# Side-chain swaps in a minibinder against the tape measure chaperone

The target is the tape measure chaperone.

Target sequence: MCESLGEEPNPEVLKRFVEIHDFPEIAQTALTIYNNLSDNYIPGDYPTYLGKDKSALLVFFDIYGVEDPDEKSLILQIINIFDSHAVAASRKRVEAAIKKSKMKSSSR

Starting binder sequence: NSEEEIRAYLLAIAVMLEGFEESQKYAEELKEAIEKGDEKKVRKIRRKKEKIRQKAVKKAKKVADDYQKAVDAAQ

Predicted starting complex, target first:
Amino acid sequence: MCESLGEEPNPEVLKRFVEIHDFPEIAQTALTIYNNLSDNYIPGDYPTYLGKDKSALLVFFDIYGVEDPDEKSLILQIINIFDSHAVAASRKRVEAAIKKSKMKSSSR
Amino acid sequence: NSEEEIRAYLLAIAVMLEGFEESQKYAEELKEAIEKGDEKKVRKIRRKKEKIRQKAVKKAKKVADDYQKAVDAAQ
């Protein structure tokens, strides 16, 4: 059984994968699909990013010839990781912008 | 920013691939159980594969979040 079940990531894996093009093709496909998905926002002065709209995901699986359910699940999980970090990054930028705007407005 | 976000992505992907490889080690055992019609063993293997997948998702999120916290603390 695989020794990589420990609490820590396998260091050899982390060392080898510095850029996305170093990853197996399925991970690159996941990034490509992710980048082609539409963005969701709550509108307003500081739009809240909700992540990607995944409704077209089945279409992209067909386009890229992804048929294996285990591979589909892996791609979806990778997309969700990208999505989670993009939402968090957007939230930080919005919070910083609101704080800057609020300090300017209340400098009286 | 985007460079730090990319590294968090790469760490998370690496953890997910590690879990996927672990899950795929059961692929032959699952195939054999299906061919034998051993439905109890099929359900057991599928449940184990799902647990491995869920654990990988949680670990990937934790690793990426911990990386982001370390980056934020250094700034």

All structures and binding changes here are computed, not measured, and reflect how a prediction rates each variant's interface.

## Variant 1

If the starting binder swaps leucine 17 to tryptophan and glutamate 22 to valine, is it predicted to hold the target more firmly?

No, less firmly, so the start remains the incumbent, the best design so far. Leu17, on the binder's first helix, rests against target Phe23 and Pro24, while binder Glu22 has no steady partner. The variant cannot be placed reliably on the target. Tryptophan may be too bulky here, but the two swaps are not tested separately.

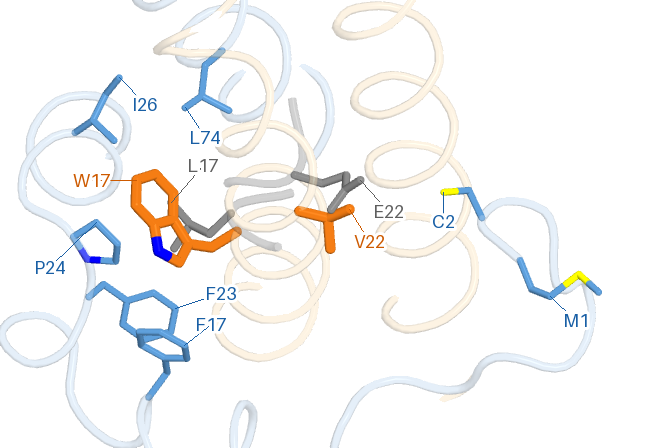
Leucine 17 to tryptophan and glutamate 22 to valine, with old side chains in gray, new ones in orange and target residues, including Phe23 and Pro24, in blue. In every panel, a dashed line is a polar contact in that particular model; some don't hold up in repeat predictions, and the text doesn't count them.

## Variant 2

Does swapping arginine 53 to asparagine reduce the binder's affinity?

Yes, predicted affinity falls. Arg53, on the binder's second helix, lies against target Gln77, and with asparagine no dependable complex emerges. The shorter side chain probably cannot span that gap.

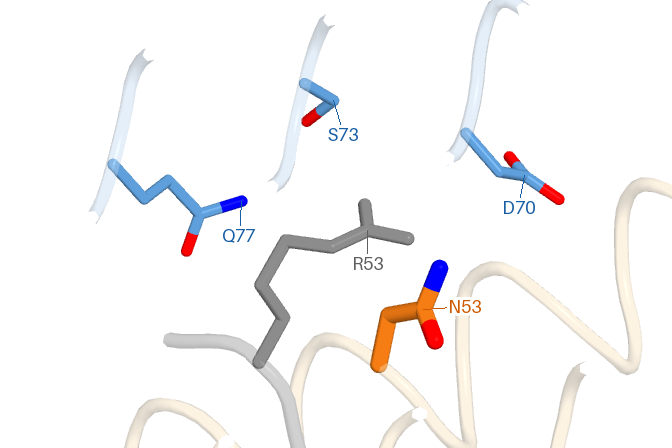
Arginine 53 to asparagine, with target Asp70, Ser73 and Gln77.

## Variant 3

If the incumbent changes isoleucine 13 to tyrosine, which way is binding expected to move?

Downward, most likely. Ile13, on the binder's first helix, nestles against target Phe23, Ile78 and Phe82. The variant's placement is uncertain, suggesting that this hydrophobic patch accommodates a large ring with a polar tip poorly.

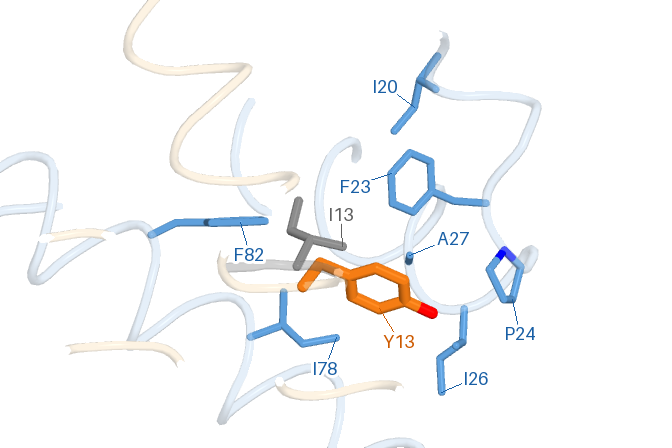
Isoleucine 13 to tyrosine, with target Phe23, Ile78 and Phe82.

## Variant 4

Is the phenylalanine 20 to tryptophan variant a weaker or stronger partner for the target?

Weaker, the prediction suggests. The binder's first-helix Phe20 leans on target Asp70 and Leu74, whereas the tryptophan variant finds no convincing fit. The larger double ring may not sit comfortably against that target helix.

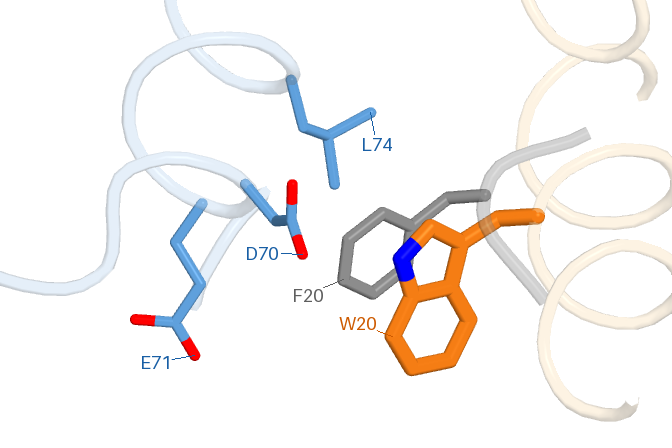
Phenylalanine 20 to tryptophan, overlaid on the incumbent's pose, with target Asp70, Glu71 and Leu74.

## Variant 5

What does swapping lysine 49 to methionine do to binding?

It impairs predicted binding. Lys49, on the binder's second helix, forms a salt bridge with target Asp70. Methionine has similar reach but no charge, which may be why the variant has no well-defined position on the target.

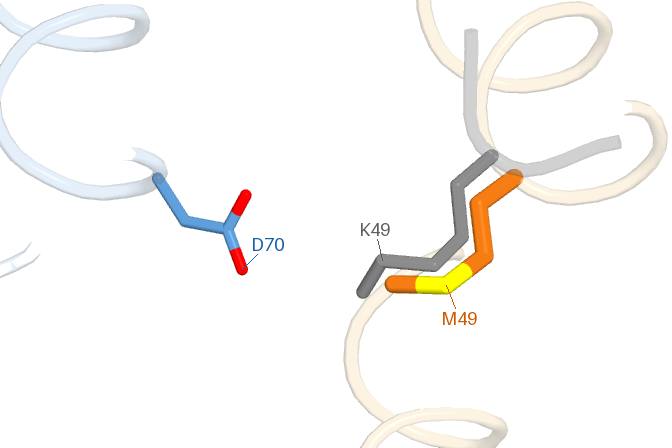
Lysine 49 to methionine, overlaid on the incumbent's pose, with target Asp70.

## Variant 6

Does the variant with leucine 11 to histidine and lysine 25 to arginine outperform the incumbent?

No, they are predicted to bind alike, and neither swap is kept. On the binder's first helix, histidine gives up Leu11's contact with target Leu14, and position 25 has no steady partner before or after. Binder Leu17 picks up target Leu74, while binder Phe20 trades target Asp70 for Ser73. These changes may offset one another.

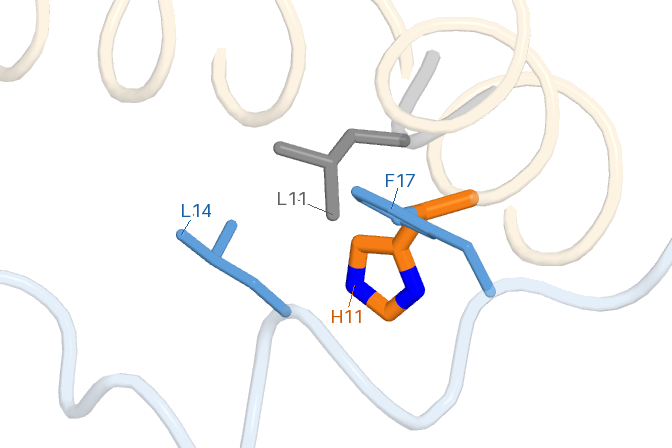
Leucine 11 to histidine, with target Leu14 and Phe17.

## Variant 7

With glutamate 18 swapped to leucine and tyrosine 26 to aspartate, would the binder hold on more firmly?

No, less firmly, as modelled. Neither of these first-helix residues touches the target steadily in the incumbent, yet the variant cannot be positioned with confidence. The contacts do not explain the loss or single out either swap.

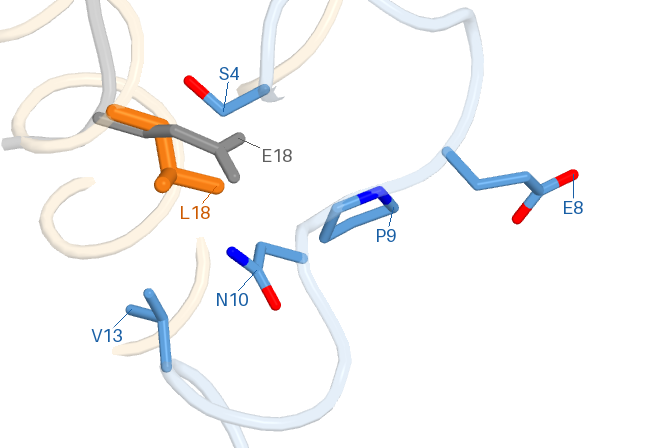
Glutamate 18 to leucine, overlaid on the incumbent's pose, with target Glu8, Pro9 and Val13.

## Variant 8

Does swapping leucine 17 to phenylalanine reduce affinity?

Yes, computed affinity decreases. Binder Leu17's fit against target Phe23 and Pro24 gives way to an uncertain arrangement. A rigid ring seems hard to accommodate here, at least with the incumbent's present neighboring residues and orientation.

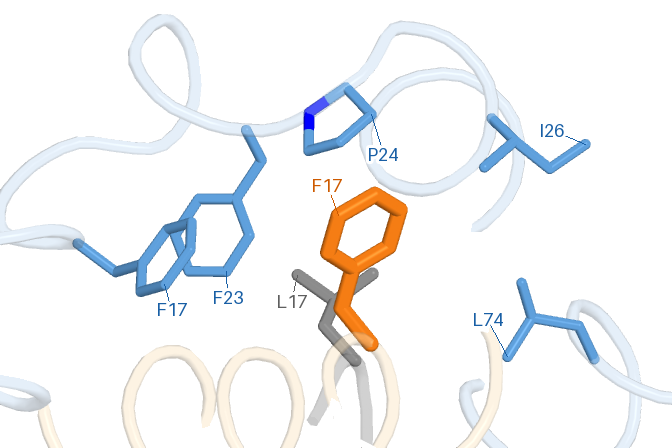
Leucine 17 to phenylalanine, with target Phe23, Pro24 and Ile26.

## Variant 9

If the incumbent swaps leucine 11 to glutamine, which direction does binding take?

Upward, by prediction, and this variant becomes the incumbent. Binder Gln11 drops leucine's contact with target Leu14 and finds no steady replacement. The binder shifts, and its Leu10 leaves target Val18. A polar side chain may suit the new orientation, but the contacts alone do not explain the gain, since histidine also loses target Leu14.

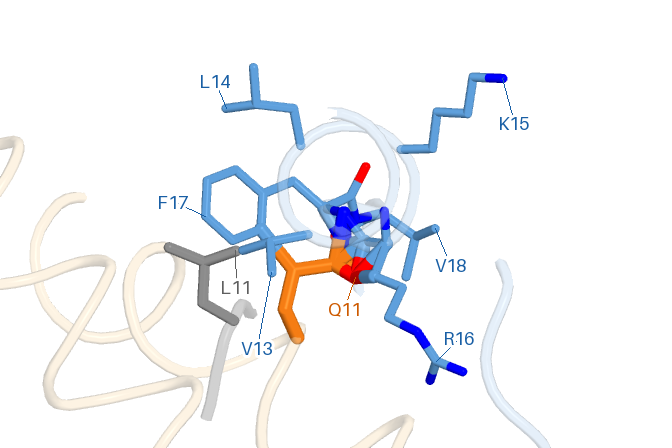
Leucine 11 to glutamine, with target Leu14, Arg16 and Val18.

## Variant 10

Does glutamine 24 to tyrosine make the binder a weaker or stronger partner?

Weaker, it appears from the prediction. The binder's first-helix Gln24 only grazes target Asp68 and Asp70, and with tyrosine the complex is poorly defined. A bulky aromatic ring may be ill suited to this acidic edge.

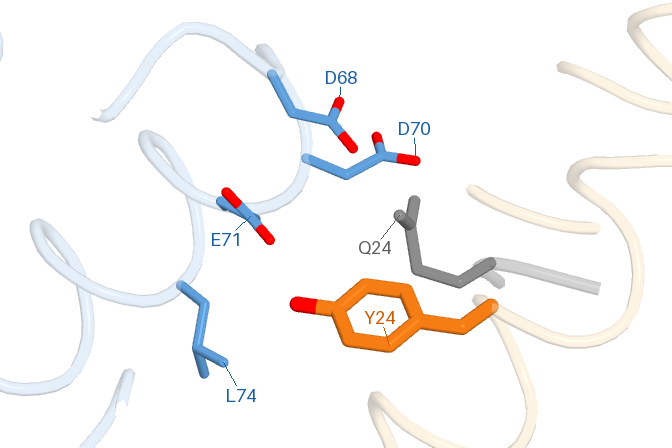
Glutamine 24 to tyrosine, with target Asp68, Asp70 and Glu71.

## Variant 11

How does swapping alanine 14 to glycine affect binding?

It impairs modelled binding. Binder Ala14 touches target Phe23, and the glycine variant has no trustworthy placement. Glycine removes the contacting methyl group and tends to loosen helices, so both packing and the binder's first helix could suffer.

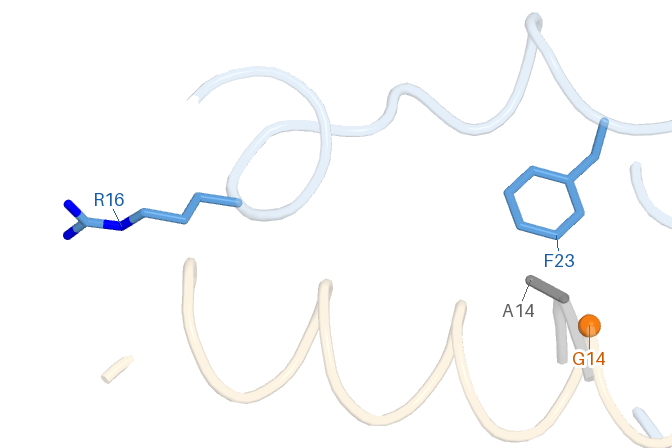
Alanine 14 to glycine, with target Arg16 and Phe23.

## Variant 12

Does the alanine 64 to phenylalanine variant outperform the incumbent at binding?

Yes, by a large predicted margin, and it takes over as incumbent. Ala64, on the binder's second helix, has no steady contact, but Phe64 reaches target Ile81, Phe82 and His85. The ring probably covers a largely hydrophobic surface beyond alanine's reach.

The binder also shifts. Its Glu5 gains a hydrogen bond to target His85, its Leu17 meets target Ala27, its Val57 moves from target Gln77 to Ile81, and its Ile13 leaves target Ile78.

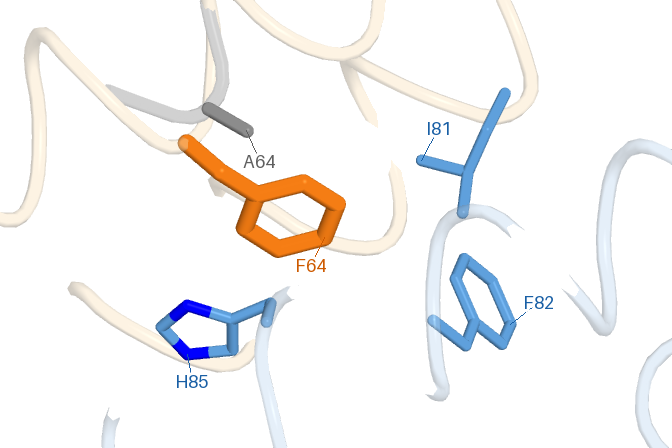
Alanine 64 to phenylalanine, with the old binder overlaid on the new pose beside target Ile81, Phe82 and His85.

## Variant 13

If methionine 16 is swapped to tryptophan, does the binder grip more firmly?

No, far less firmly, according to the prediction. Met16, on the binder's first helix, lies along target Leu74, Ile78 and Ile81, while the variant settles into no credible complex. Flexible methionine likely follows this helical surface better than a broad, stiff ring can.

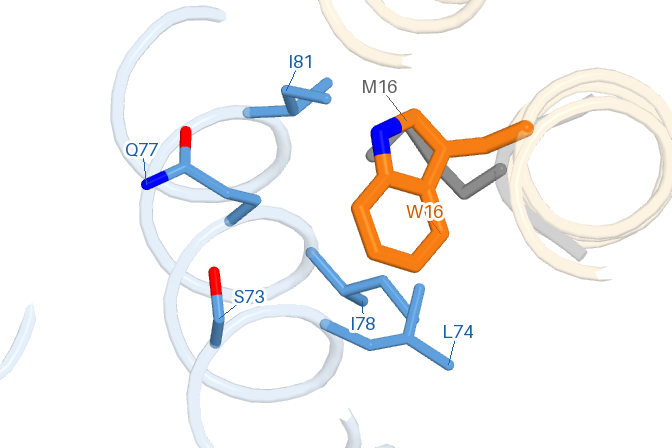
Methionine 16 to tryptophan, overlaid on the incumbent's pose, with target Leu74, Ile78 and Ile81.

## Variant 14

Does swapping glutamate 3 to proline lower affinity?

No, predicted affinity seems steady, and the incumbent stays. Neither residue at binder position 3 makes lasting contact with the target. Proline is often tolerated in a helix's opening turn, which may explain the indifference.

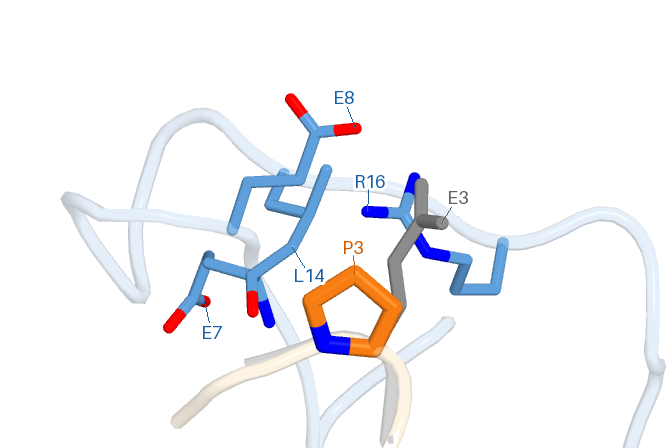
Glutamate 3 to proline, with the old binder overlaid on the new pose and target Glu7, Glu8, Leu14 and Arg16.

## Variant 15

If the incumbent takes both isoleucine 13 to alanine and leucine 17 to valine, where is binding expected to go?

Upward, most likely, and both swaps are carried forward. Binder position 13 keeps target Phe82 and exchanges Phe23 for Ala27 and Ile78. Binder position 17 keeps target Pro24 and exchanges Phe17, Phe23 and Ala27 for Ile26.

As the binder resettles, its Ile6 reaches target Ile20 and its Tyr9 reaches target Leu31 and Tyr34. It gives up the hydrogen bond from Glu5 to target His85, Met16's contact with target Leu74 and Lys49's salt bridge to target Asp70. Smaller side chains may let the first helix seat better, though neither swap can be credited alone.

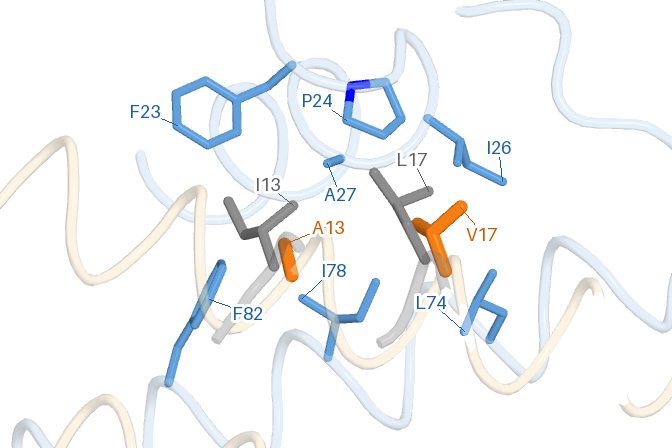
Isoleucine 13 to alanine and leucine 17 to valine, with target Pro24, Ile26, Ala27, Ile78 and Phe82.

## Variant 16

Is the valine 17 to phenylalanine variant a weaker or stronger partner?

Apparently neither, as computed, so valine stays. Binder Phe17 touches target Pro24 and Ile26 just as valine does, and binder Leu10 gains target Ala27. The same ring is unfavorable in variant 8, so Ala13 or the shifted orientation may now leave it room.

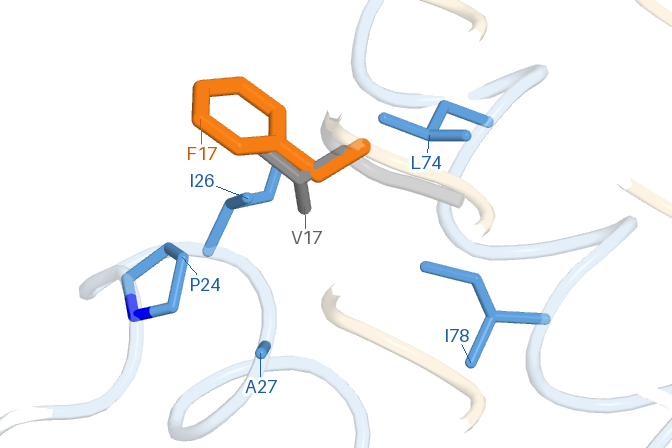
Valine 17 to phenylalanine, with target Pro24, Ile26 and Ala27.

## Variant 17

What does methionine 16 to tryptophan do to binding in the present incumbent?

It weakens predicted binding. Binder Met16 touches target Gln77, Ile78 and Ile81; tryptophan loses Ile78 but adds a hydrogen bond to Gln77. Although binder Leu10 gains target Ala27, binder Arg53 loses its own hydrogen bond to target Gln77, and binder Val17 and Phe20 part from target Pro24 and Glu71, respectively. The bulky ring seems to cost its neighbors more than it contributes.

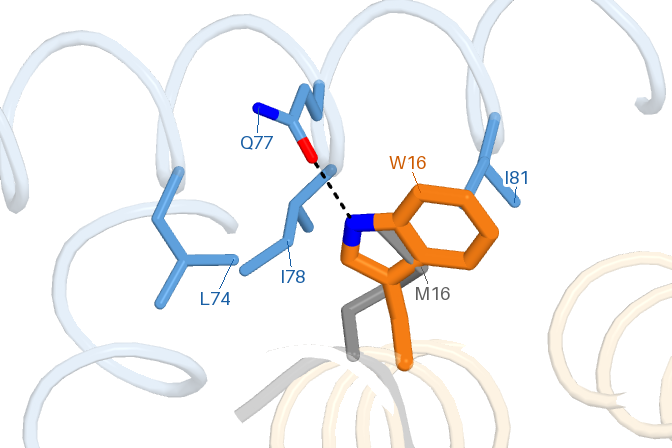
Methionine 16 to tryptophan, with target Gln77, Ile78 and Ile81.

## Variant 18

Does the valine 17 to alanine variant outperform the incumbent?

No, their modelled binding is alike, and valine is retained. Binder Val17 sits against target Pro24 and Ile26, whereas alanine merely brushes target Ile26 and Leu74. In this orientation, packing at position 17 appears to matter little.

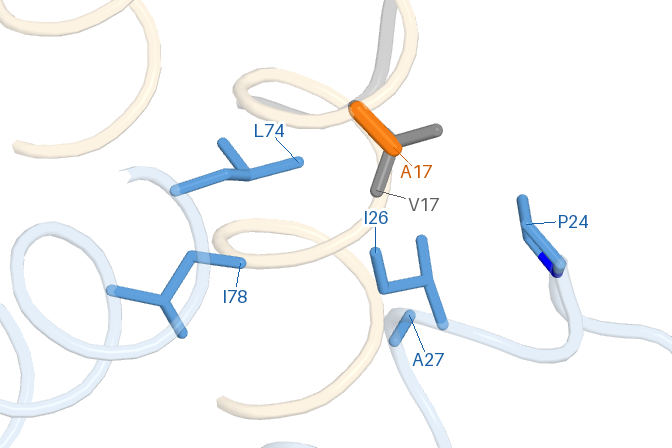
Valine 17 to alanine, with target Pro24, Ile26 and Leu74.

## Variant 19

Would swapping tyrosine 9 to leucine and alanine 60 to methionine give the binder a firmer hold?

No, the predicted hold is far weaker. The binder's first-helix Tyr9 touches target Leu31, Tyr34, Phe82 and His85, of which leucine keeps only Leu31 and Phe82. On the second helix, binder Met60 meets target Ile81 as alanine does. Binder Leu10 loses target Gln28, and target Gln77 loses both its contact with binder Met16 and its hydrogen bond with binder Arg53. Removing the ring, crowding by methionine or both could be responsible.

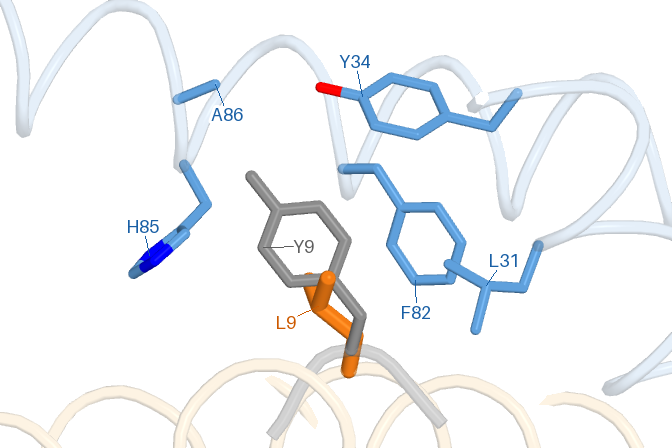
Tyrosine 9 to leucine, with target Leu31, Tyr34, Phe82 and His85.

## Which design ranks highest?

Variant 15 does, with predicted binding far better than the start's. It carries leucine 11 to glutamine, isoleucine 13 to alanine, leucine 17 to valine and alanine 64 to phenylalanine.

Final binder sequence: NSEEEIRAYLQAAAVMVEGFEESQKYAEELKEAIEKGDEKKVRKIRRKKEKIRQKAVKKAKKVFDDYQKAVDAAQ

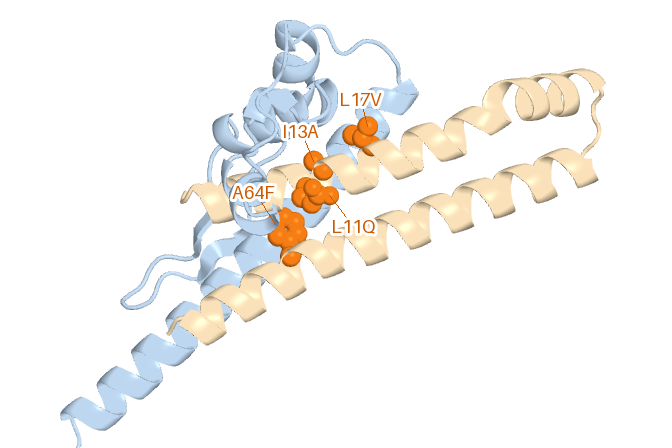
The whole final complex, with the target pale blue, the binder pale orange and side chains that differ from the start as orange spheres.

## What does this target want from a binder?

The predictions favor aromatic cover around target Phe82 and His85, supplied by binder Tyr9 and Phe64, the latter giving the clearest gain from a single swap. Along the binder's first helix, the favored design sets hydrophobic Leu10 against target Ile20, Phe23 and Leu31, small Ala13 against target Ala27, Ile78 and Phe82, and Ala14 against target Pro24. Flexible Met16 follows target Ile78 and Ile81, and Phe20 rests by target Leu74.

The predictions also favor a long polar side chain at binder position 53, where arginine hydrogen-bonds to target Gln77, and glutamine over leucine at binder position 11. Binder position 17 accepts alanine, valine or phenylalanine in the final setting.

In the backgrounds tried, they disfavor tryptophan at binder position 16 or 20, tyrosine at 13 or 24, glycine at 14, asparagine at 53, and leucine at 9 paired with methionine at 60. Replacing binder Lys49 with methionine is unfavorable in the starting design, yet its salt bridge is absent from the final one, so a preference seen in one orientation needs rechecking once the binder shifts.